Editing a nanobody against the ribosomal processing protease Prp

The starting design is a nanobody (VHH) that sits across a strand and neighbouring helices of Prp, a ribosomal processing cysteine protease from Bacillota. Every structure and outcome here is computed rather than measured, with binding predicted from how a model scores the interface. Residues are numbered sequentially along each chain, not by an antibody scheme.

Target sequence: MIKVQIKRNNKYITQIKIKGHAQFGEYGKDLVCAGVSAVATGICNTLAKKGFLEEKKCAIILKNGNIMIDVYENDEVMQVILETLVISLESFTEDYHQYIKITYEEE

Starting nanobody: QVQLVESGGGLVQVGGSLRLSCVVSGSDIRLVVLGWYRQAPGKRREMVADIFLGDNTEYAGSVKGRFTISRDNAKKTSYLQMNNVKPEDTGVYYCRLLGPGPYWGQGTQVTVSS

Backbone model:
Amino acid sequence: MIKVQIKRNNKYITQIKIKGHAQFGEYGKDLVCAGVSAVATGICNTLAKKGFLEEKKCAIILKNGNIMIDVYENDEVMQVILETLVISLESFTEDYHQYIKITYEEE
Amino acid sequence: QVQLVESGGGLVQVGGSLRLSCVVSGSDIRLVVLGWYRQAPGKRREMVADIFLGDNTEYAGSVKGRFTISRDNAKKTSYLQMNNVKPEDTGVYYCRLLGPGPYWGQGTQVTVSS
Repeated sequence: MIKVQIKRNNKYITQIKIKGHAQFGEYGKDLVCAGVSAVATGICNTLAKKGFLEEKKCAIILKNGNIMIDVYENDEVMQVILETLVISLESFTEDYHQYIKITYEEE
Repeated sequence: QVQLVESGGGLVQVGGSLRLSCVVSGSDIRLVVLGWYRQAPGKRREMVADIFLGDNTEYAGSVKGRFTISRDNAKKTSYLQMNNVKPEDTGVYYCRLLGPGPYWGQGTQVTVSS
């Protein structure tokens, strides 16, 4: 099961964690893992190309198939990019709830 | 914790070739962006090349077609192949990593001689 944790402060995303994509062998798992990986890769590259990593406004840590995005300094464009990731991940939960779970935390 | 070590710099003749390497050491982290920057005497540090996730690449116009960036994710290494070098390619070349933060190497000198 892929576990997604989204932290917010008021309306702004402060952290996104994606964990647990390493469960294999079922058709639905492989599809969700591939979809999550494709979306996350695109979002990470977009954050990098927009300069948010270089300017230390956010950081991305990719380790052991886990993804953590930390926000240090908010930016309106960055939030649109991060909300796009959140919305994309939420689309999987409608049809694939046994393979992906999203939790939300207010700071 | 995260360290970048450049190698392969030195003296190269105009029109020659040189290959720079950058090894990233530290924790077991997959690398988001690996890049090469350079600084000539009296000039600002400028981008040379970047390689992103999925091996998407970007180059400065002055090096396009002559330099190639590549990466080996298993070795956590970035390469800059410099072909048909010119006097204006002289400078200190810095490896850069983006992901957990911007990290820089110490730089390696490339000198193009006639």

Along the target's strand, the binder's Arg30 (CDR1) and Gly99 (CDR3) form backbone hydrogen bonds with Leu62 and Ile60, while its Val32 rests against those same residues and its Asp28 meets Lys63. In CDR2, Phe52 and Leu53 lie against the helical surface around the target's Asn45, and Asn56 and Glu58 engage the target's Lys49. In CDR3, Arg96 forms a salt bridge with the target's Glu54, Leu98 covers the target's Leu53 and Glu54, and Pro102 touches its Lys56. The starting design is the current lead until an edit improves on it.

The first round makes the edit G99F, and computed binding goes down sharply. The binder's Gly99 hydrogen-bonds to the backbone of the target's Ile60, whereas the variant cannot be placed on the target with confidence. A phenyl ring probably has no room where the backbones approach so closely.

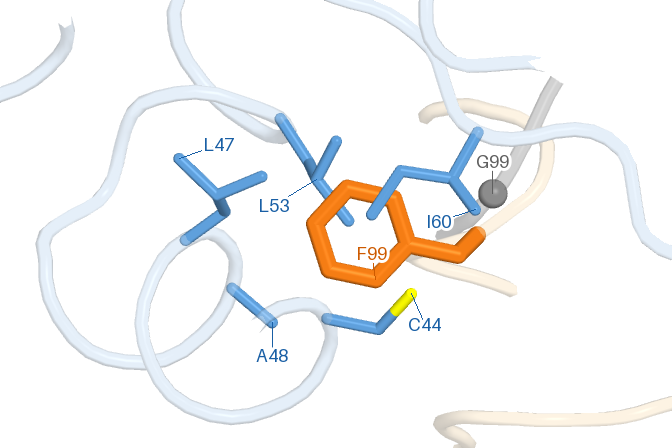
G99F, laid onto the earlier design's pose near target Cys44, Leu53 and Ile60, with the old side chain gray, the new one orange and target residues blue. The close-ups each come from a single predicted structure, whose polar contacts are dashed; some don't hold up in repeat predictions, and the text doesn't count them.

With D28Y+V32S, the nanobody is a far poorer predicted binder. In the current lead, Asp28 touches the target's Lys63 and Val32 its Ile60 and Leu62; the variant has no reliable binding mode. A small polar serine may suit that hydrophobic patch badly, but the tyrosine could also be responsible.

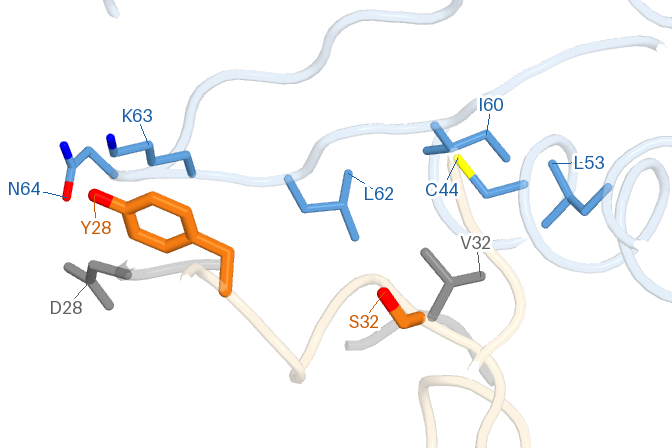
D28Y+V32S, laid onto the earlier design's pose near target Ile60, Leu62 and Lys63.

R30I, in CDR1, gives a design that is predicted to bind more tightly. Like the arginine, Ile30 lies against the target's Leu62 and hydrogen-bonds to it through the backbone, so the contacts do not explain the gain. Isoleucine's preference for extended backbone shapes may help. This becomes the current lead.

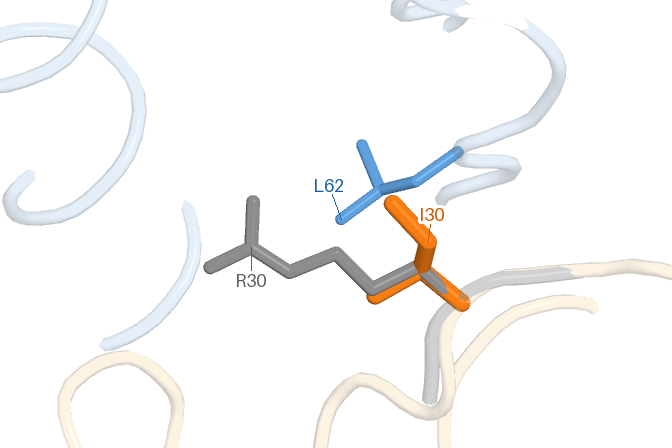
R30I beside target Leu62.

The next round tries I29S, and computed binding stays about level. The binder's Ile29 leans on the target's Lys63, while Ser29 instead hydrogen-bonds to the backbone of Leu62. The exchange of a nonpolar contact for a polar one appears even, and the edit is not kept.

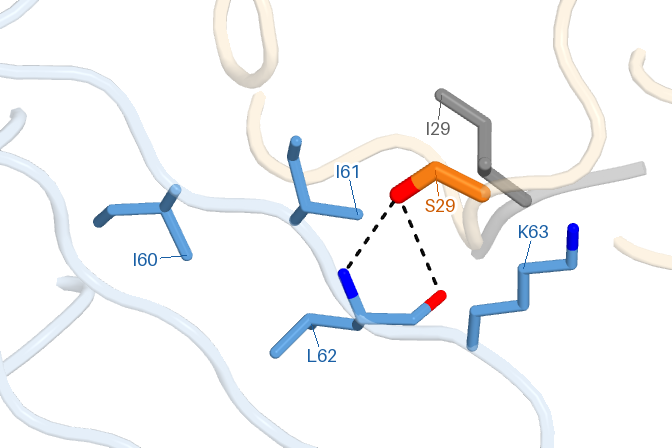
I29S beside the target strand from Ile60 to Lys63.

The pair I29S+P100E is superior by the score. Pro100, in CDR3, only grazes the target's strand, but Glu100 forms a backbone hydrogen bond with Ile60 and lies against Ile61. Ser29 makes little contact here, and the binder's Leu53 loses touch with the target's Thr41. Since I29S alone changed little, P100E is the likelier cause, perhaps because it supplies the backbone NH that proline lacks. Both edits join the current lead.

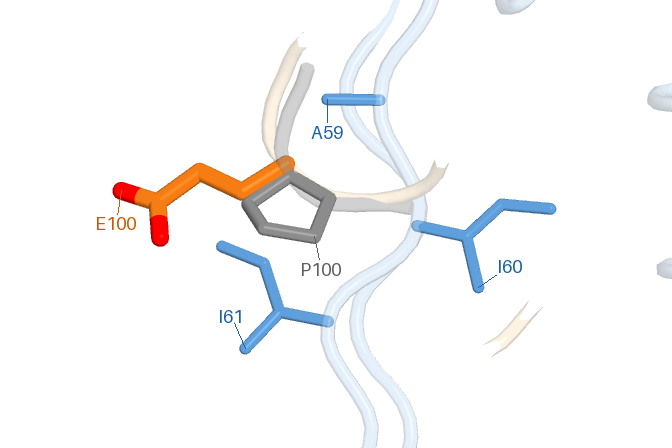
P100E beside target Ala59, Ile60 and Ile61.

After L53V in CDR2, the design is expected to be a weaker binder. Valine keeps the backbone hydrogen bond to the target's Asn45, but touches Thr41 in place of Leu62. Leucine's extra reach toward Leu62 seems the more valuable contact, and leucine stays.

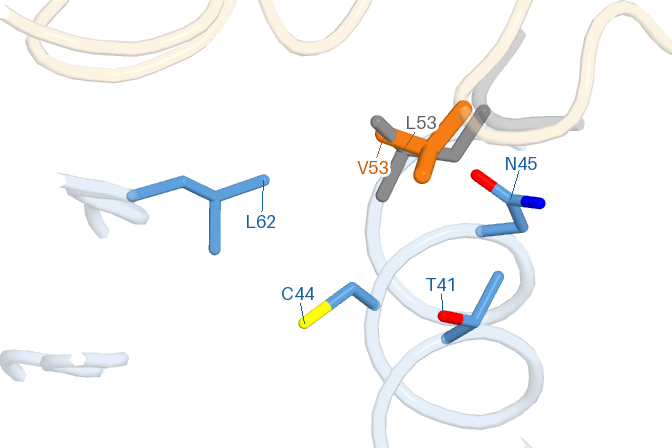
L53V among target Thr41, Cys44, Asn45 and Leu62.

N56I leaves predicted binding essentially unchanged. The binder's Asn56 hydrogen-bonds to the target's Lys49, whereas isoleucine only brushes Asn45 and Lys49. That hydrogen bond appears dispensable, possibly because water competes for it. The current lead stands.

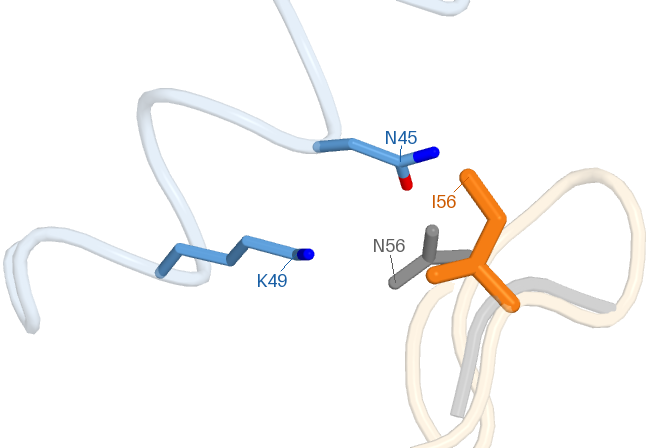
N56I near target Asn45 and Lys49.

L34M, in CDR1, is about as good a predicted binder as the current lead. Neither side chain contacts the target steadily, which fits a neutral swap between similar hydrophobic residues. The binder's Ser29 gains a hydrogen bond to the backbone of the target's Leu62 without evident benefit, and the edit is dropped.

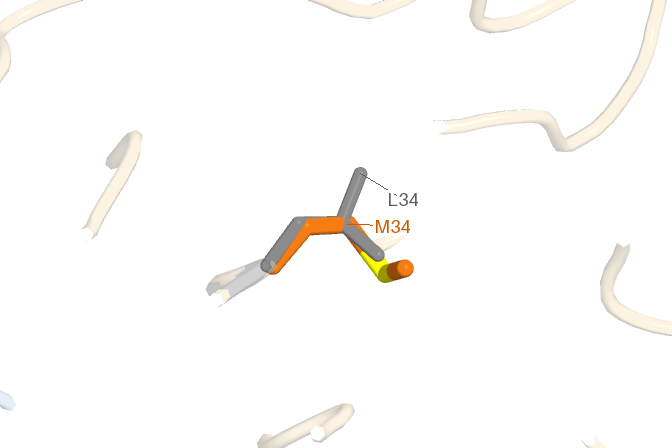
L34M, with no target residue close enough to be drawn.

With N56Y, computed binding hardly moves. Tyrosine preserves the hydrogen bond to the target's Lys49 and also lies along that residue. As neither removing nor extending this contact matters much, position 56 looks tolerant, and Asn56 remains.

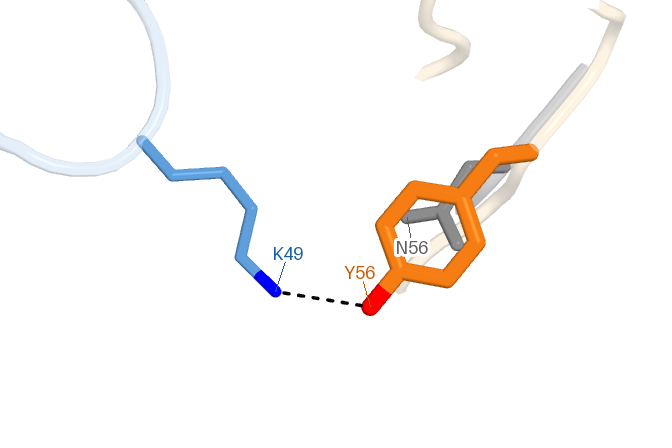
N56Y beside target Lys49.

The edit L31P yields a better predicted binder. Neither leucine nor proline at this CDR1 position contacts the target steadily, but the neighbours shift. Ser29 gains a hydrogen bond to the backbone of the target's Leu62, Val32 trades Leu62 for the target's Cys44 and Leu53, and Asp28 loses its contact with Lys63, including a salt bridge. Proline restricts the backbone and may hold the loop in a shape that seats Val32 better. The variant becomes the current lead.

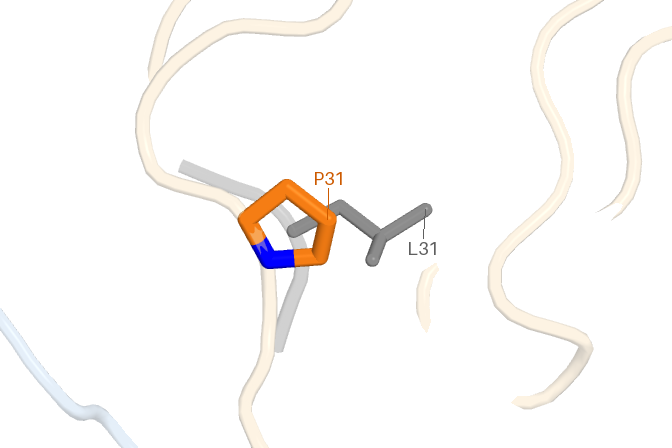
L31P, with no target residue close enough to be drawn.

V32K+L98I is predicted to bind much more weakly. In the current lead, Val32 nestles against the target's Cys44, Leu53 and Ile60, and Leu98 against its Leu53 and Glu54; the variant finds no dependable position. Burying a charged lysine in that nonpolar patch is a plausible cause, though the altered branching at position 98 cannot be excluded.

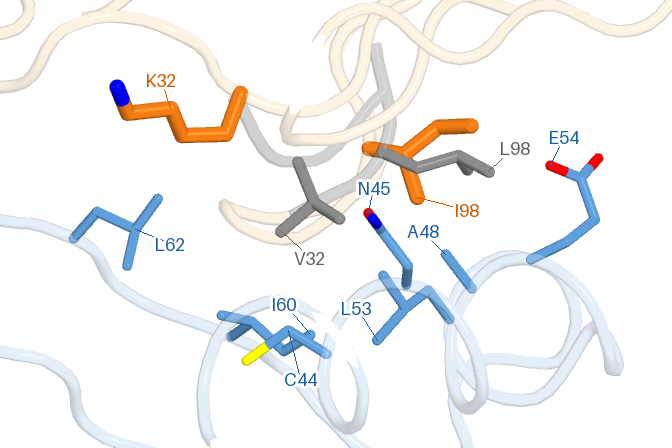
V32K+L98I near target Cys44, Leu53, Glu54 and Ile60.

F52L, in CDR2, makes no appreciable difference to computed binding. Leucine lies against the target's Asn45 and Lys49 just as phenylalanine does, suggesting that this surface needs no aromatic ring. Phe52 is retained.

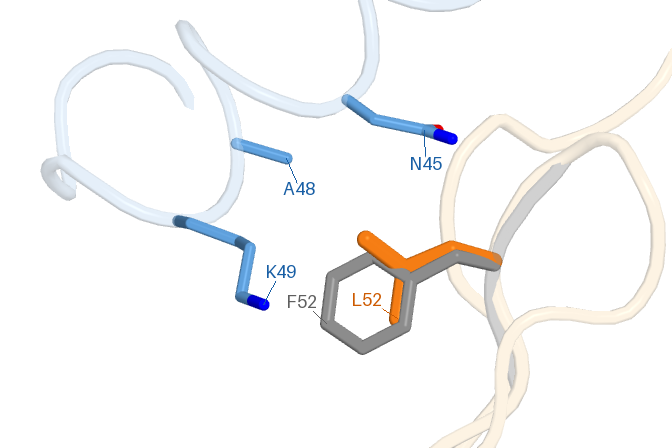
F52L against target Asn45, Ala48 and Lys49.

The V32W variant is inferior by the score. Tryptophan keeps valine's contacts with the target's Cys44, Leu53 and Ile60, adds Ala48 and Leu62, and hydrogen-bonds to the backbone of Ile60. The binder's Asp28 also regains Lys63, and its Phe52 regains Ala48. However, Ser29 and Glu100 lose their hydrogen bonds to the target's backbone. The large ring probably pushes the loops off the strand, at a cost the added contacts do not repay. Valine stays.

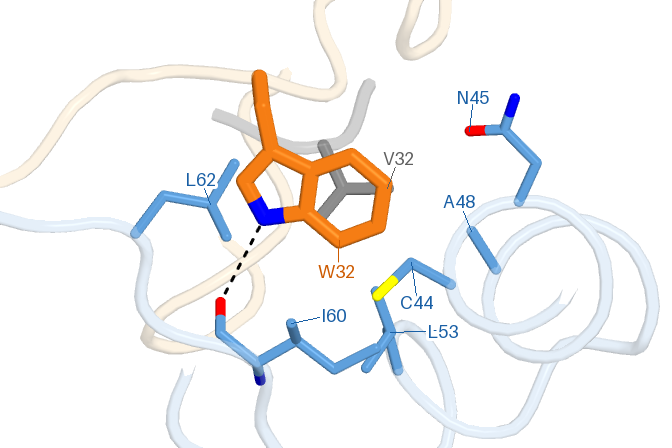
V32W among target Cys44, Ala48, Leu53, Ile60 and Leu62.

For V33A, in CDR1, the prediction is much the same as for the current lead. Val33 only skims the target's Ala48, and alanine has no steady contact, so there is little to lose. The binder's Phe52 picks up Ala48 and its Asn56 bonds to Lys49, but the edit is not adopted.

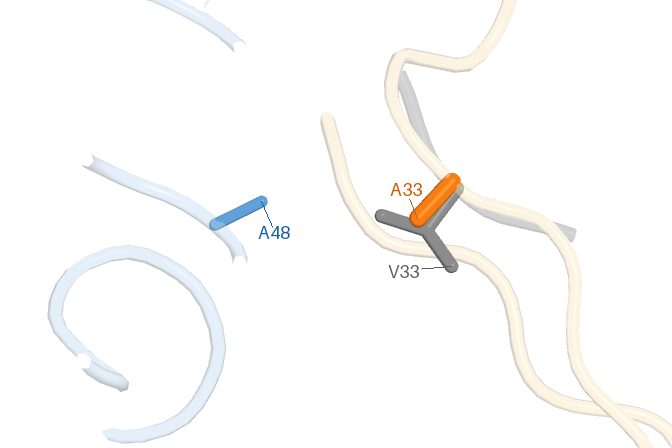
V33A near target Ala48.

Under I30R+E58D, computed binding holds roughly steady. Arg30 keeps the backbone hydrogen bond with the target's Leu62 and adds packing against it, while the shorter Asp58 loses the salt bridge to the target's Lys49. Given the earlier gain from R30I, the contacts do not explain this result; the edits may offset each other, or isoleucine may matter less in the altered loop. Neither edit is kept.

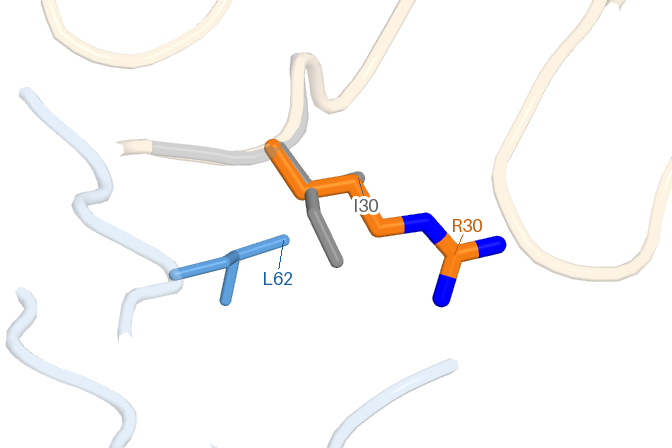
I30R beside target Leu62.

S29A produces a comparable predicted binder. Ser29 touches the target's Ile61 and hydrogen-bonds to the backbone of Leu62, whereas alanine makes only glancing contact with the strand. As with I29S, the side chain here seems to matter little, and the current lead is unchanged.

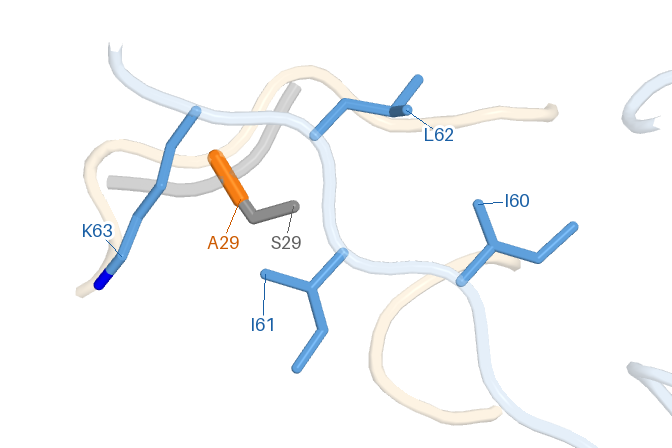
S29A beside the target strand from Ile60 to Lys63.

The best design overall carries I29S+R30I+L31P+P100E. It is expected to be a much stronger binder than the starting nanobody, and its interface is modelled with confidence.

Final nanobody: QVQLVESGGGLVQVGGSLRLSCVVSGSDSIPVVLGWYRQAPGKRREMVADIFLGDNTEYAGSVKGRFTISRDNAKKTSYLQMNNVKPEDTGVYYCRLLGEGPYWGQGTQVTVSS

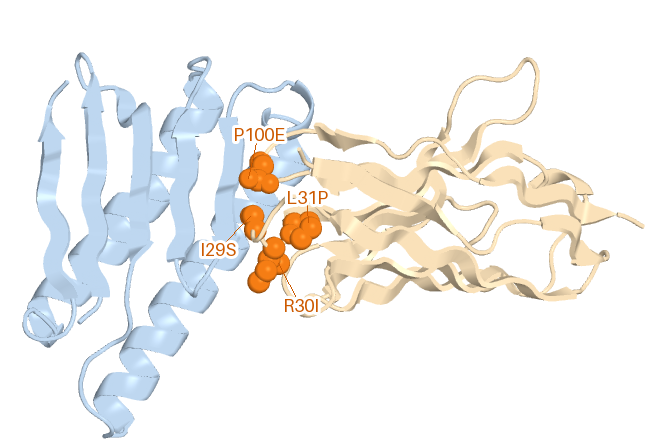
The final complex, with the target pale blue, the binder pale orange and the side chains that differ from the start as orange spheres.

For this target, the predictions favor a binder that lies close along the strand from Ile60 to Leu62, with backbone hydrogen bonds from binder positions 30, 99 and 100. They favor glycine at 99 and, apparently, a residue with a free backbone NH at 100, such as glutamate. Proline at 31 seems to help by shaping CDR1, while the preference for isoleucine at 30 is less certain. Position 32 suits a compact hydrophobic side chain against the target's Cys44, Leu53 and Ile60, and binder position 53 suits a leucine that reaches Leu62. The binder's Arg96 and Leu98 hold the region around the target's Glu54, and its Glu58 pairs with Lys49, although none is tested alone. Positions 29, 33, 34, 52 and 56 tolerate the alternatives tried. The predictions argue against large rings at 32 or 99, a shorter side chain at 53 and, more tentatively, polar or charged residues at 32.